# Editing a minibinder against an OmpR/PhoB-type domain

The surface this 69-residue minibinder covers is mainly one helix of its target, an OmpR/PhoB-type domain-containing protein from Oceanispirochaeta. Along that helix, a valine sits among histidines, with basic side chains toward either end.

Target: MSMYRSVQFIDAPPLIQLELKERYPDWYKKCLFRNNDNLELTFTDLTLLPASVLFKNVKAFKHKIIIPFGPAEFLEQSFFAGASDYLKDPWNCQELIIRTQPFLENMRLSFGSDCIDCSHGSLRINNKLISITCSQYRLLNILMKNLNSFVNYQILANHTGTKSDRADKSIHVHIHNLKKILKEELPELYGIQLKIVNSSSKGYSLIFTCG

Starting binder: MITLSELFEEVKEAFLKELDNAKPEDFDSEEYYQKVFKTVFKKVSKKNGIEVDDPEEIYEYFKLFMHRF

Folding the sequences together gives this model.
Amino acid sequence: MSMYRSVQFIDAPPLIQLELKERYPDWYKKCLFRNNDNLELTFTDLTLLPASVLFKNVKAFKHKIIIPFGPAEFLEQSFFAGASDYLKDPWNCQELIIRTQPFLENMRLSFGSDCIDCSHGSLRINNKLISITCSQYRLLNILMKNLNSFVNYQILANHTGTKSDRADKSIHVHIHNLKKILKEELPELYGIQLKIVNSSSKGYSLIFTCG
Amino acid sequence: MITLSELFEEVKEAFLKELDNAKPEDFDSEEYYQKVFKTVFKKVSKKNGIEVDDPEEIYEYFKLFMHRF
């Protein structure tokens, strides 16, 4: 049947599960809700789970895209265990949906003979796997989804850093390093037809200008 | 006694705060970021009783810290 479940949600907080059902039914329908009692292999694009469950079962989630949730003190250990992002207490359904989006949709763009594929937690440029950080992945993904349009700083900040009061300032550092990667991997394209541009009032945009 | 990670967290906070003074063109300048790092690192290190001879060498480690997530 065509009812594909793209998210495995382990030990979902009951109020979150209820709110998803009531207010975000299209997202809710993507979820396979599970308990941690018997962890089974599932073919889903993304796994959401308590950090404590991840730490007890690291091997079970190897090669899976995972976003753990929990207290701030587990954030660093979660990334070392292979997390692609982290939902730090307190969080809500809106933050959940925002942070999961870069891992649930394909994002591939072609620019003549060049191809940038920023999908499912990995960056490939002309089929070459490129090592980038989680913040770089999320920022590039959202900029590509909004090609030729500005993404405001508040939206970008939701995809960087772990503390809300500093996320907006770290955007500039992460974008600078993204530009260096694009220039290194696409020297005939980046800086000529493809650029990341800054507007102090509008945020950042990935701009492509066709010849 | 402060760990390197704890020191770098404090330096990161000071570094990001200093970016409030940046011009738009500064955000594309590695030299600007390195200059900001040197200034805030010396100040934070001195505050924590740490003497560092060559902050340029430490800058590369700080960049790894900044981008580990």
């Amino acid at each position: 049947m065509s009812m594909y479940r793209s998210v495995q949600f382990i030990d979902a907080p009951p109020l979150i599960q209820l709110e998803l059902k009531e207010r975000y039914p299209d997202w809710y329908k993507k979820c396979l809700f599970r308990n941690n009692d018997n962890l089974e292999l599932t073919f889903t694009d993304l796994t959401l789970l308590p950090a404590s469950v991840l730490f007890k079962n690291v091997k079970a989630f190897k090669h899976k895209i995972i976003i753990p949730f929990g207290p701030a003190e587990f954030l660093e250990q979660s990334f070392f265990a292979g997390a692609s992002d982290y939902l730090k207490d307190p969080w809500n359904c809106q933050e959940l949906i925002i942070r999961t989006q870069p891992f649930l949709e394909n994002m591939r763009l072609s620019f003549g003979s060049d191809c940038i594929d920023c999908s499912h937690g990995s960056l490939r440029i002309n089929n070459k796997l490129i090592s980038i950080t989680c913040s770089q992945y999320r920022l590039l993904n959202i900029l590509m989804k909004n090609l030729n349009s500005f993404v405001n700083y508040q939206i970008l900040a939701n995809h960087t850093g772990t503390k809300s009061d500093r996320a907006d300032k770290s955007i500039h550092v992460h974008i600078h390093n993204l530009k260096k990667i694009l220039k290194e991997e696409l020297p005939e394209l980046y800086g000529i037809q493809l650029k990341i541009v800054n507007s102090s009032s509008k945020g950042y945009s990935l701009i492509f200008t066709c010849g | 006694m402060i760990t390197l990670s704890e020191l770098f967290e404090e330096v990161k906070e000071a570094f990001l705060k200093e970016l409030d003074n940046a011009k738009p063109e500064d955000f594309d300048s590695e030299e600007y970021y390195q200059k900001v790092f040197k200034t805030v690192f010396k100040k934070v290190s001195k505050k924590n009783g740490i003497e560092v001879d060559d902050p340029e060498e430490i800058y590369e480690y700080f960049k790894l810290f900044m981008h580990r997530f």

The structures and effects on binding described here are all computational judgments, and none is a measurement. Each round edits the template, meaning the best design so far.

At the start, binder L16 lies against target R166, K169 and S170, while binder F27 and Y33 cover target H172, V173 and H176. Binder D28 and E30 pair with target K179 and K180, and the binder's terminal F69 reaches a separate patch around target F79.

## The acidic edge and the aromatic contacts

Round 1. Under D28→T, predicted affinity for the target goes down. In the template, D28 on binder helix 2 forms a salt bridge with target K179. Threonine cannot supply that negative charge, which plausibly explains the loss, although the variant has no reliable pose to confirm it.

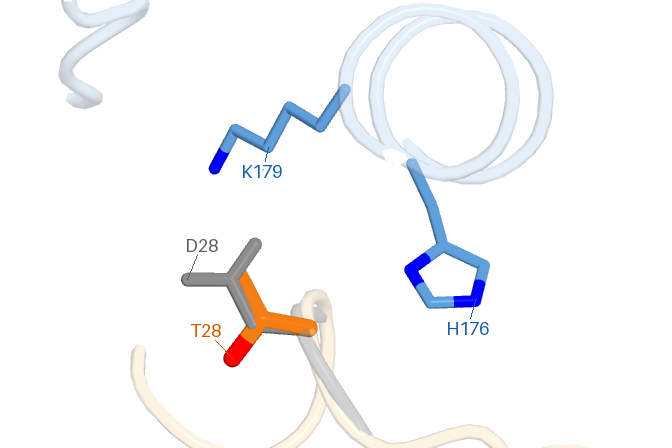
D28→T overlaid on the template's pose near target H176 and K179, with the old side chain gray, the new one orange and target residues blue. Here and below, any dashes link polar atoms that lie close in one sampled model; the text counts only contacts that most of the models share.

Round 2. After E9→K/A22→G/K23→P, the binder is predicted to lose affinity relative to the template. E9 lies in binder helix 1 and the others in the following loop, none in steady contact with the target. Glycine loosens a backbone and proline restricts it, so the loop may change shape, but the variant's placement is too uncertain to tell.

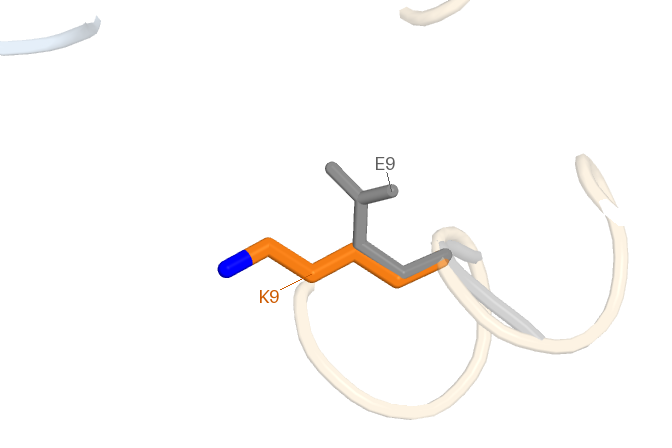
E9→K overlaid on the template's pose, with no target residue near enough to draw.

Round 3. For K23→P/Y33→F, the computed effect is unfavorable for binding. Y33 on binder helix 3 rests against target V173 and H176. Phenylalanine keeps the ring and drops the hydroxyl, but with a simultaneous loop edit and no dependable pose, neither edit can take the blame alone.

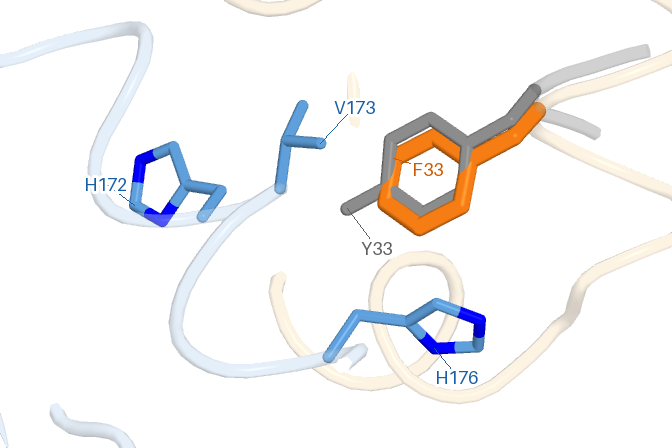
Y33→F beside target H172, V173 and H176.

Round 4. The expected effect of L19→M/K23→P is weaker binding. L19 on binder helix 1 only grazes target K169 and V173. Methionine offers a longer, more flexible reach, but the complex is not modelled clearly enough to show where it goes.

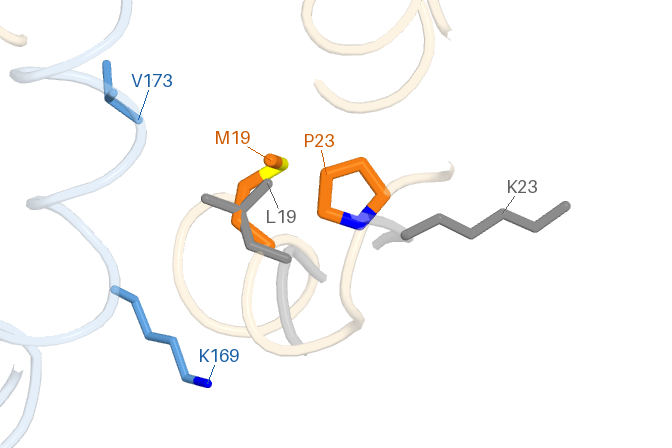
L19→M/K23→P overlaid on the template's pose near target K169 and V173.

Round 5. Under D20→L/F27→Y/F69→I, modelled affinity falls. In the template, D20 skims target K169 and F27 leans on target H172. Binder F69 nestles against target L75, E76 and F79, with backbone hydrogen bonding to target S135. Removing an acid near a lysine or a ring from that patch could each cost something, but no trustworthy pose emerges to separate the edits.

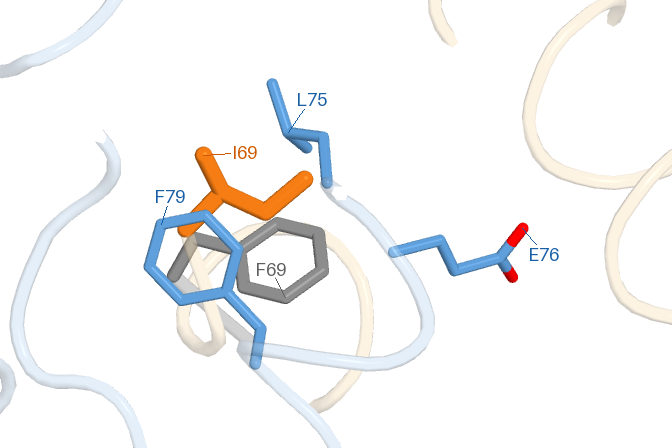
F69→I with target L75, E76 and F79.

## Helix 4 and the residues around the target's valine

Round 6. After E9→K/H67→Q, the binder shows a predicted gain in affinity over the template. K9 makes a salt bridge with target E76, while binder R68 loses its bridge to that acid and binder L16 slips off target S170. On binder helix 4, H67 sits against target V173 and H174 and hydrogen-bonds to N177, whereas Q67 only brushes target T133, Q136, H174 and N177. The new charge pair is a tempting explanation, but neither edit is tested alone. Both enter the template.

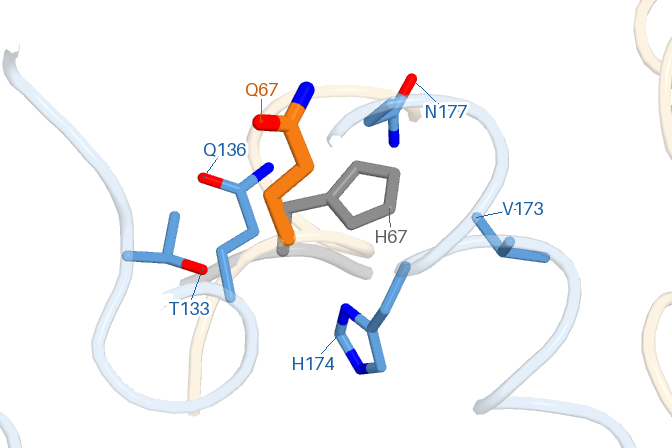
H67→Q among target T133, Q136, V173, H174 and N177.

Round 7. For L19→M/S29→E/Y33→F, the predicted effect is strongly unfavorable. In this template, L19 rests on target K169, the loop residue S29 lightly touches target H176, and Y33 hydrogen-bonds to the backbone of target H172. Phenylalanine cannot make that bond, and E29 adds an acid between binder D28 and E30, possibly straining the loop. Without a reliable pose, the cause stays open.

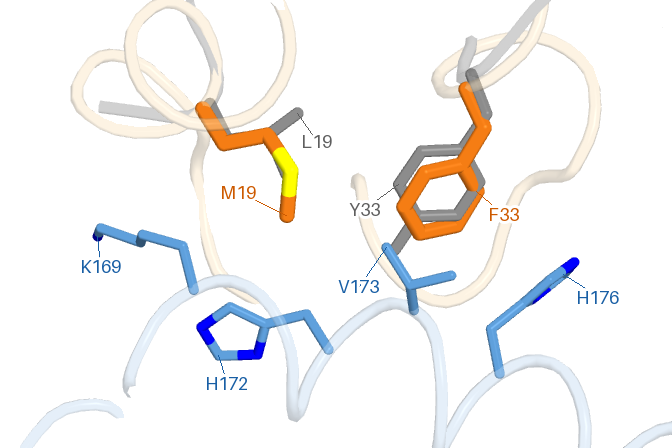
Y33→F and L19→M with target K169, H172, V173 and H176.

Round 8. The expected effect of L19→M alone is that binding gets neither stronger nor weaker. Methionine keeps the contact with target K169 and extends to V173, and binder Q67 picks up a backbone hydrogen bond with target T133. Those additions bring no clear advantage, so the template keeps leucine.

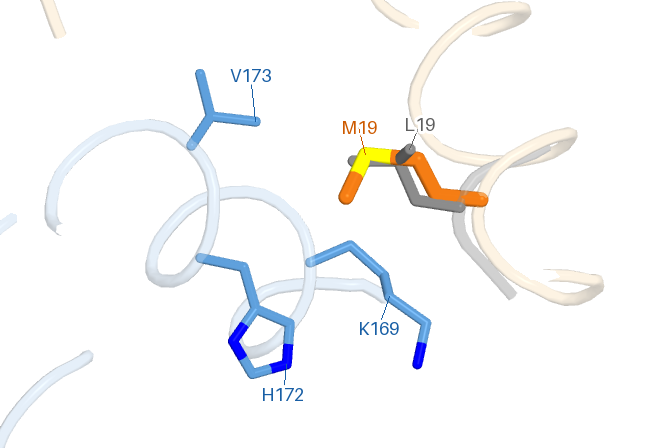
L19→M beside target K169, H172 and V173.

Round 9. Under F27→Y/Q67→H, computed affinity goes down. Y27 stays on target H172 and adds a hydrogen bond to K169. The restored H67 lies against target T133, V173, H174 and N177, with hydrogen bonds to all but the valine. The richer contacts do not explain the loss. One possibility is that burying these polar groups costs more than their bonds repay.

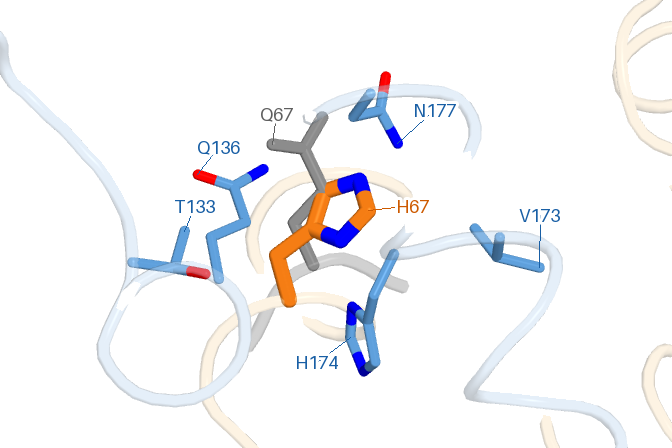
Q67→H among target T133, Q136, V173, H174 and N177.

## The loop after helix 1 and the neighboring rings

Round 10. After A22→G/K23→P/Y33→F, the binder shows a large predicted loss in affinity. Neither loop residue holds the target in the template, while Y33 offers both ring packing and its bond to the target H172 backbone. Altering the loop while removing that bond may unsettle the region, but the variant cannot be placed with confidence.

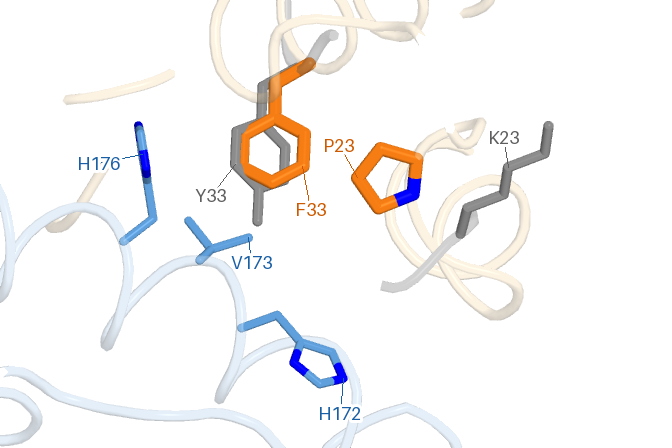
Y33→F and K23→P overlaid on the template's pose near target H172, V173 and H176.

Round 11. For F27→L/Y33→P, the modelled effect is strongly unfavorable. These edits remove the rings covering target H172, V173 and H176, and put proline, which lacks a backbone amide hydrogen, into binder helix 3. Lost packing and a distorted helix are both reasonable suspects, though there is no settled pose to inspect.

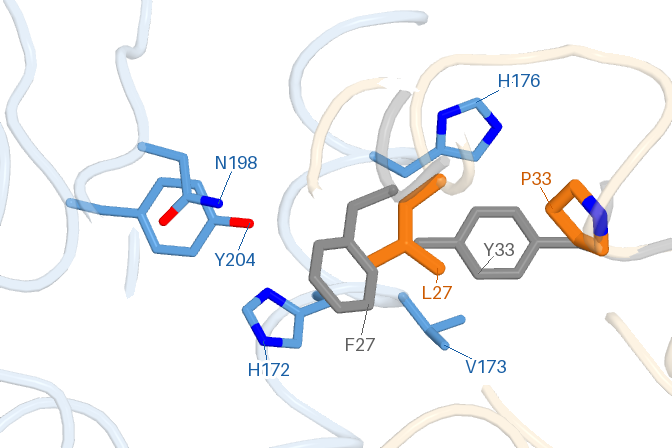
F27→L/Y33→P overlaid on the template's pose with target H172, V173, H176, N198 and Y204.

Round 12. The predicted effect of K23→P alone is weaker binding. Neither lysine nor proline makes a lasting target contact here, so the contacts offer no explanation. Any influence is presumably indirect, through the loop that leads into binder helix 2.

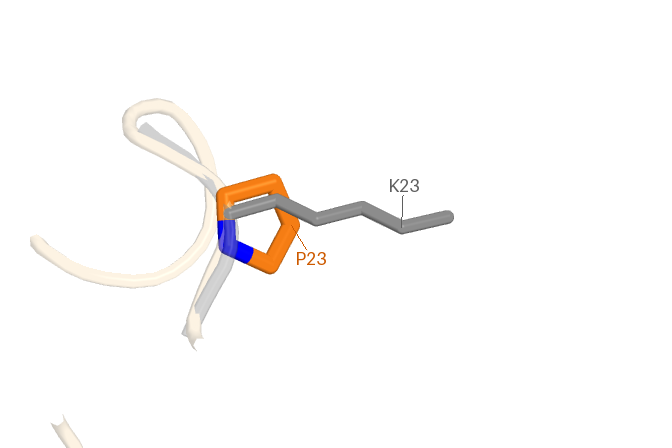
K23→P, with no target residue near enough to draw.

Round 13. Under L19→M/Y33→F/Y59→L, predicted affinity rises sharply. M19 spans target K169 and V173, while F33 stays on target V173 and H176 without tyrosine's hydrogen bond. Position 59, in binder helix 4, has no steady target contact before or after.

Elsewhere, binder P24 settles against target S200 and gains a backbone hydrogen bond with N198, and binder M66 gains one with target N177. Binder K63 no longer sits near the like charge of target K180. Binder R68 and F69 lose their packing with target F80 and E76, respectively.

This looks like a reseating of the binder. L19→M/Y33→F also appears in round 7, so the difference lies in adding Y59→L, omitting S29→E, or both. The template takes all three of this round's edits.

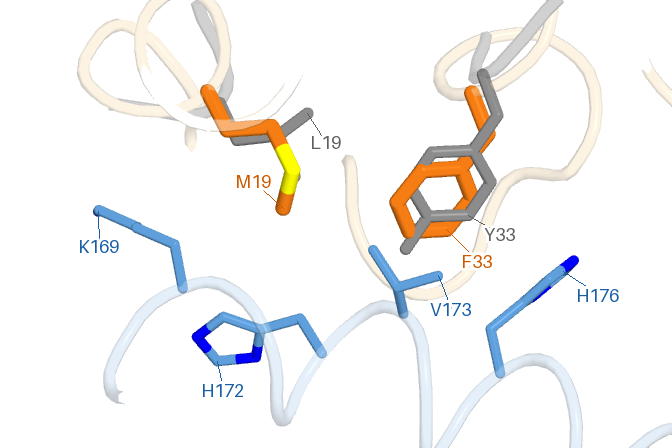
Y33→F and L19→M against target K169, H172, V173 and H176.

## The basic rim, the central patch and the adjoining loop

Round 14. After L16→Y/D20→E, the binder shows a large computed loss in affinity. On binder helix 1, Y16 still meets target R166, K169 and S170, and E20 preserves the salt bridge that D20 now makes with R166. However, binder K17 loses its contact with target R166, and binder F69 comes off target H174. The larger side chains may be nudging the binder out of register.

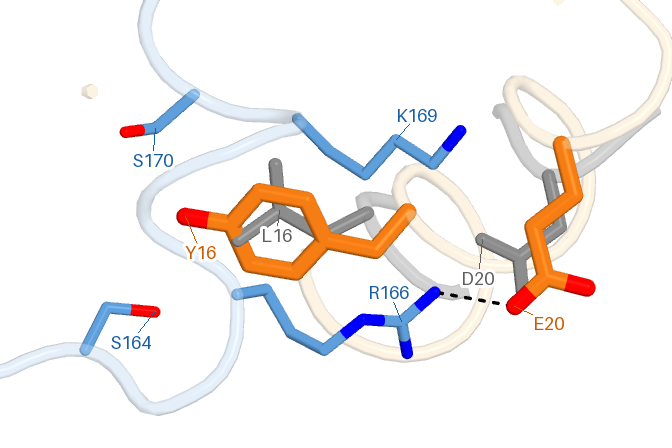
L16→Y/D20→E with target S164, R166, K169 and S170.

Round 15. For F33→W/F69→I, the predicted effect is strongly unfavorable. W33 keeps target V173 and H176 and also reaches H172. F69, which in this template lies across target S170, V173 and H174, gives way to an isoleucine that touches only V173. Crowding by tryptophan, thinner coverage at the terminus, or both could be responsible.

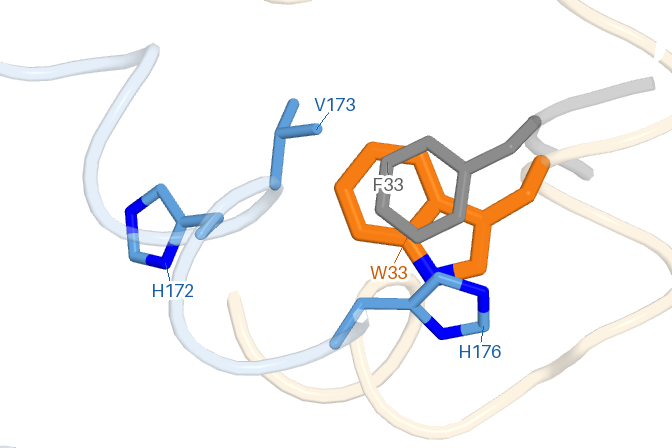
F33→W beside target H172, V173 and H176.

Round 16. The expected effect of L16→I/S29→T/E30→L is much weaker binding. The beta-branched I16 keeps target K169 but loses R166 and S170, and binder K17 also leaves R166. T29 gives up serine's light touch on target H176. L30 rests on H176 but cannot reproduce glutamate's hydrogen bond to it or the salt bridge with target K180. The loss may therefore come from both ends of the site.

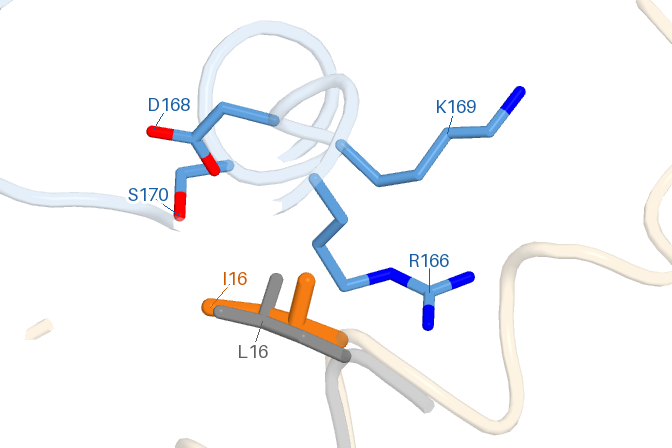
L16→I with target R166, D168, K169 and S170.

Round 17. Under F33→S, modelled affinity drops steeply. Phenylalanine covers target V173 and H176, whereas serine scarcely reaches H176. Binder P24 also loses its hold on target N198 and S200. Since this edit stands alone, it is good evidence that the ring matters, probably both as a nonpolar cover and as support for the neighboring contacts.

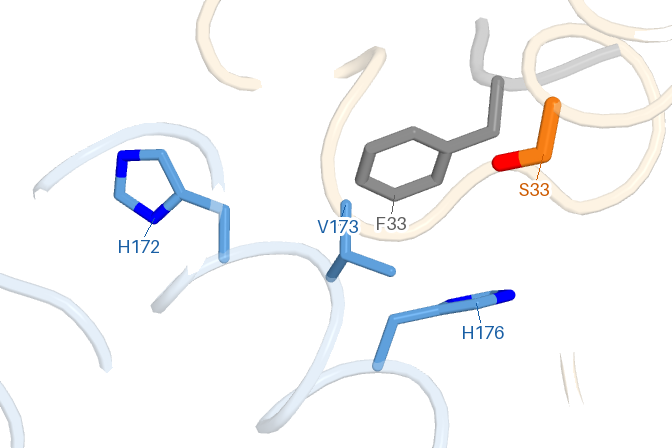
F33→S beside target H172, V173 and H176.

Round 18. After K23→P, the binder is predicted to gain affinity over the template. P23 itself stays out of steady contact, but binder D28 now lies against target N198 and hydrogen-bonds to it. The gain comes even though binder D20 approaches the like charge of target D168 and binder K17 leaves target R166. The same edit is unfavorable in round 12, so proline's restricted backbone may suit only the arrangement reached in round 13. The edit is kept.

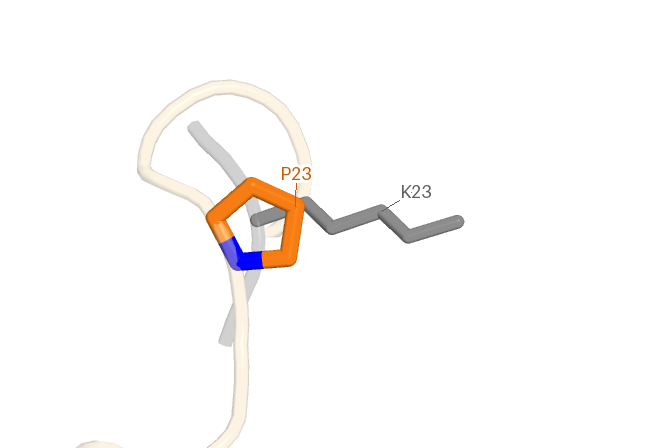
K23→P, with no target residue close enough to appear.

## What this surface wants from a binder

The best design overall carries E9→K/L19→M/K23→P/Y33→F/Y59→L/H67→Q. Its interface is modelled with confidence, and its predicted binding is far better than the starting binder's.

Final binder: MITLSELFKEVKEAFLKEMDNAPPEDFDSEEYFQKVFKTVFKKVSKKNGIEVDDPEEILEYFKLFMQRF

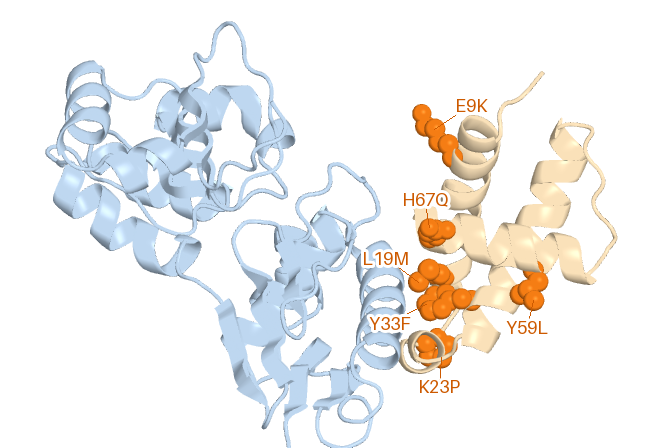
The whole final complex, with the target pale blue, the binder pale orange and side chains that differ from the start as orange spheres.

The predictions favor a fitted nonpolar cover over target V173 and the histidines around it. Binder M19, F33, M66 and F69 converge on that valine, while F27 rests on target H172. The clearest preference is for a ring at position 33 over a small polar side chain. Phenylalanine at 27 and 69 is also favored, though those positions change only alongside other edits.

Around that center, the favored design sets acids against the target's basic residues: binder D20 with R166, D28 with K179, and E30 with K180. Leucine at binder position 16 fits along target R166, K169 and S170, and binder P24 extends the interface to target Y153, N198 and S200. Binder K9, L59 and Q67 are carried along without being among the final interface's main contacts, and proline at 23 helps only once M19, F33 and L59 are present.

The predictions argue against removing the acid at 28 or the ring at 33. They also disfavor the combinations that enlarge 16 and 20, strip the charge from 30, or put tryptophan or proline at 33. Extra hydrogen bonds alone are a poor guide on this surface, and an edit's predicted value can reverse when the rest of the binder changes.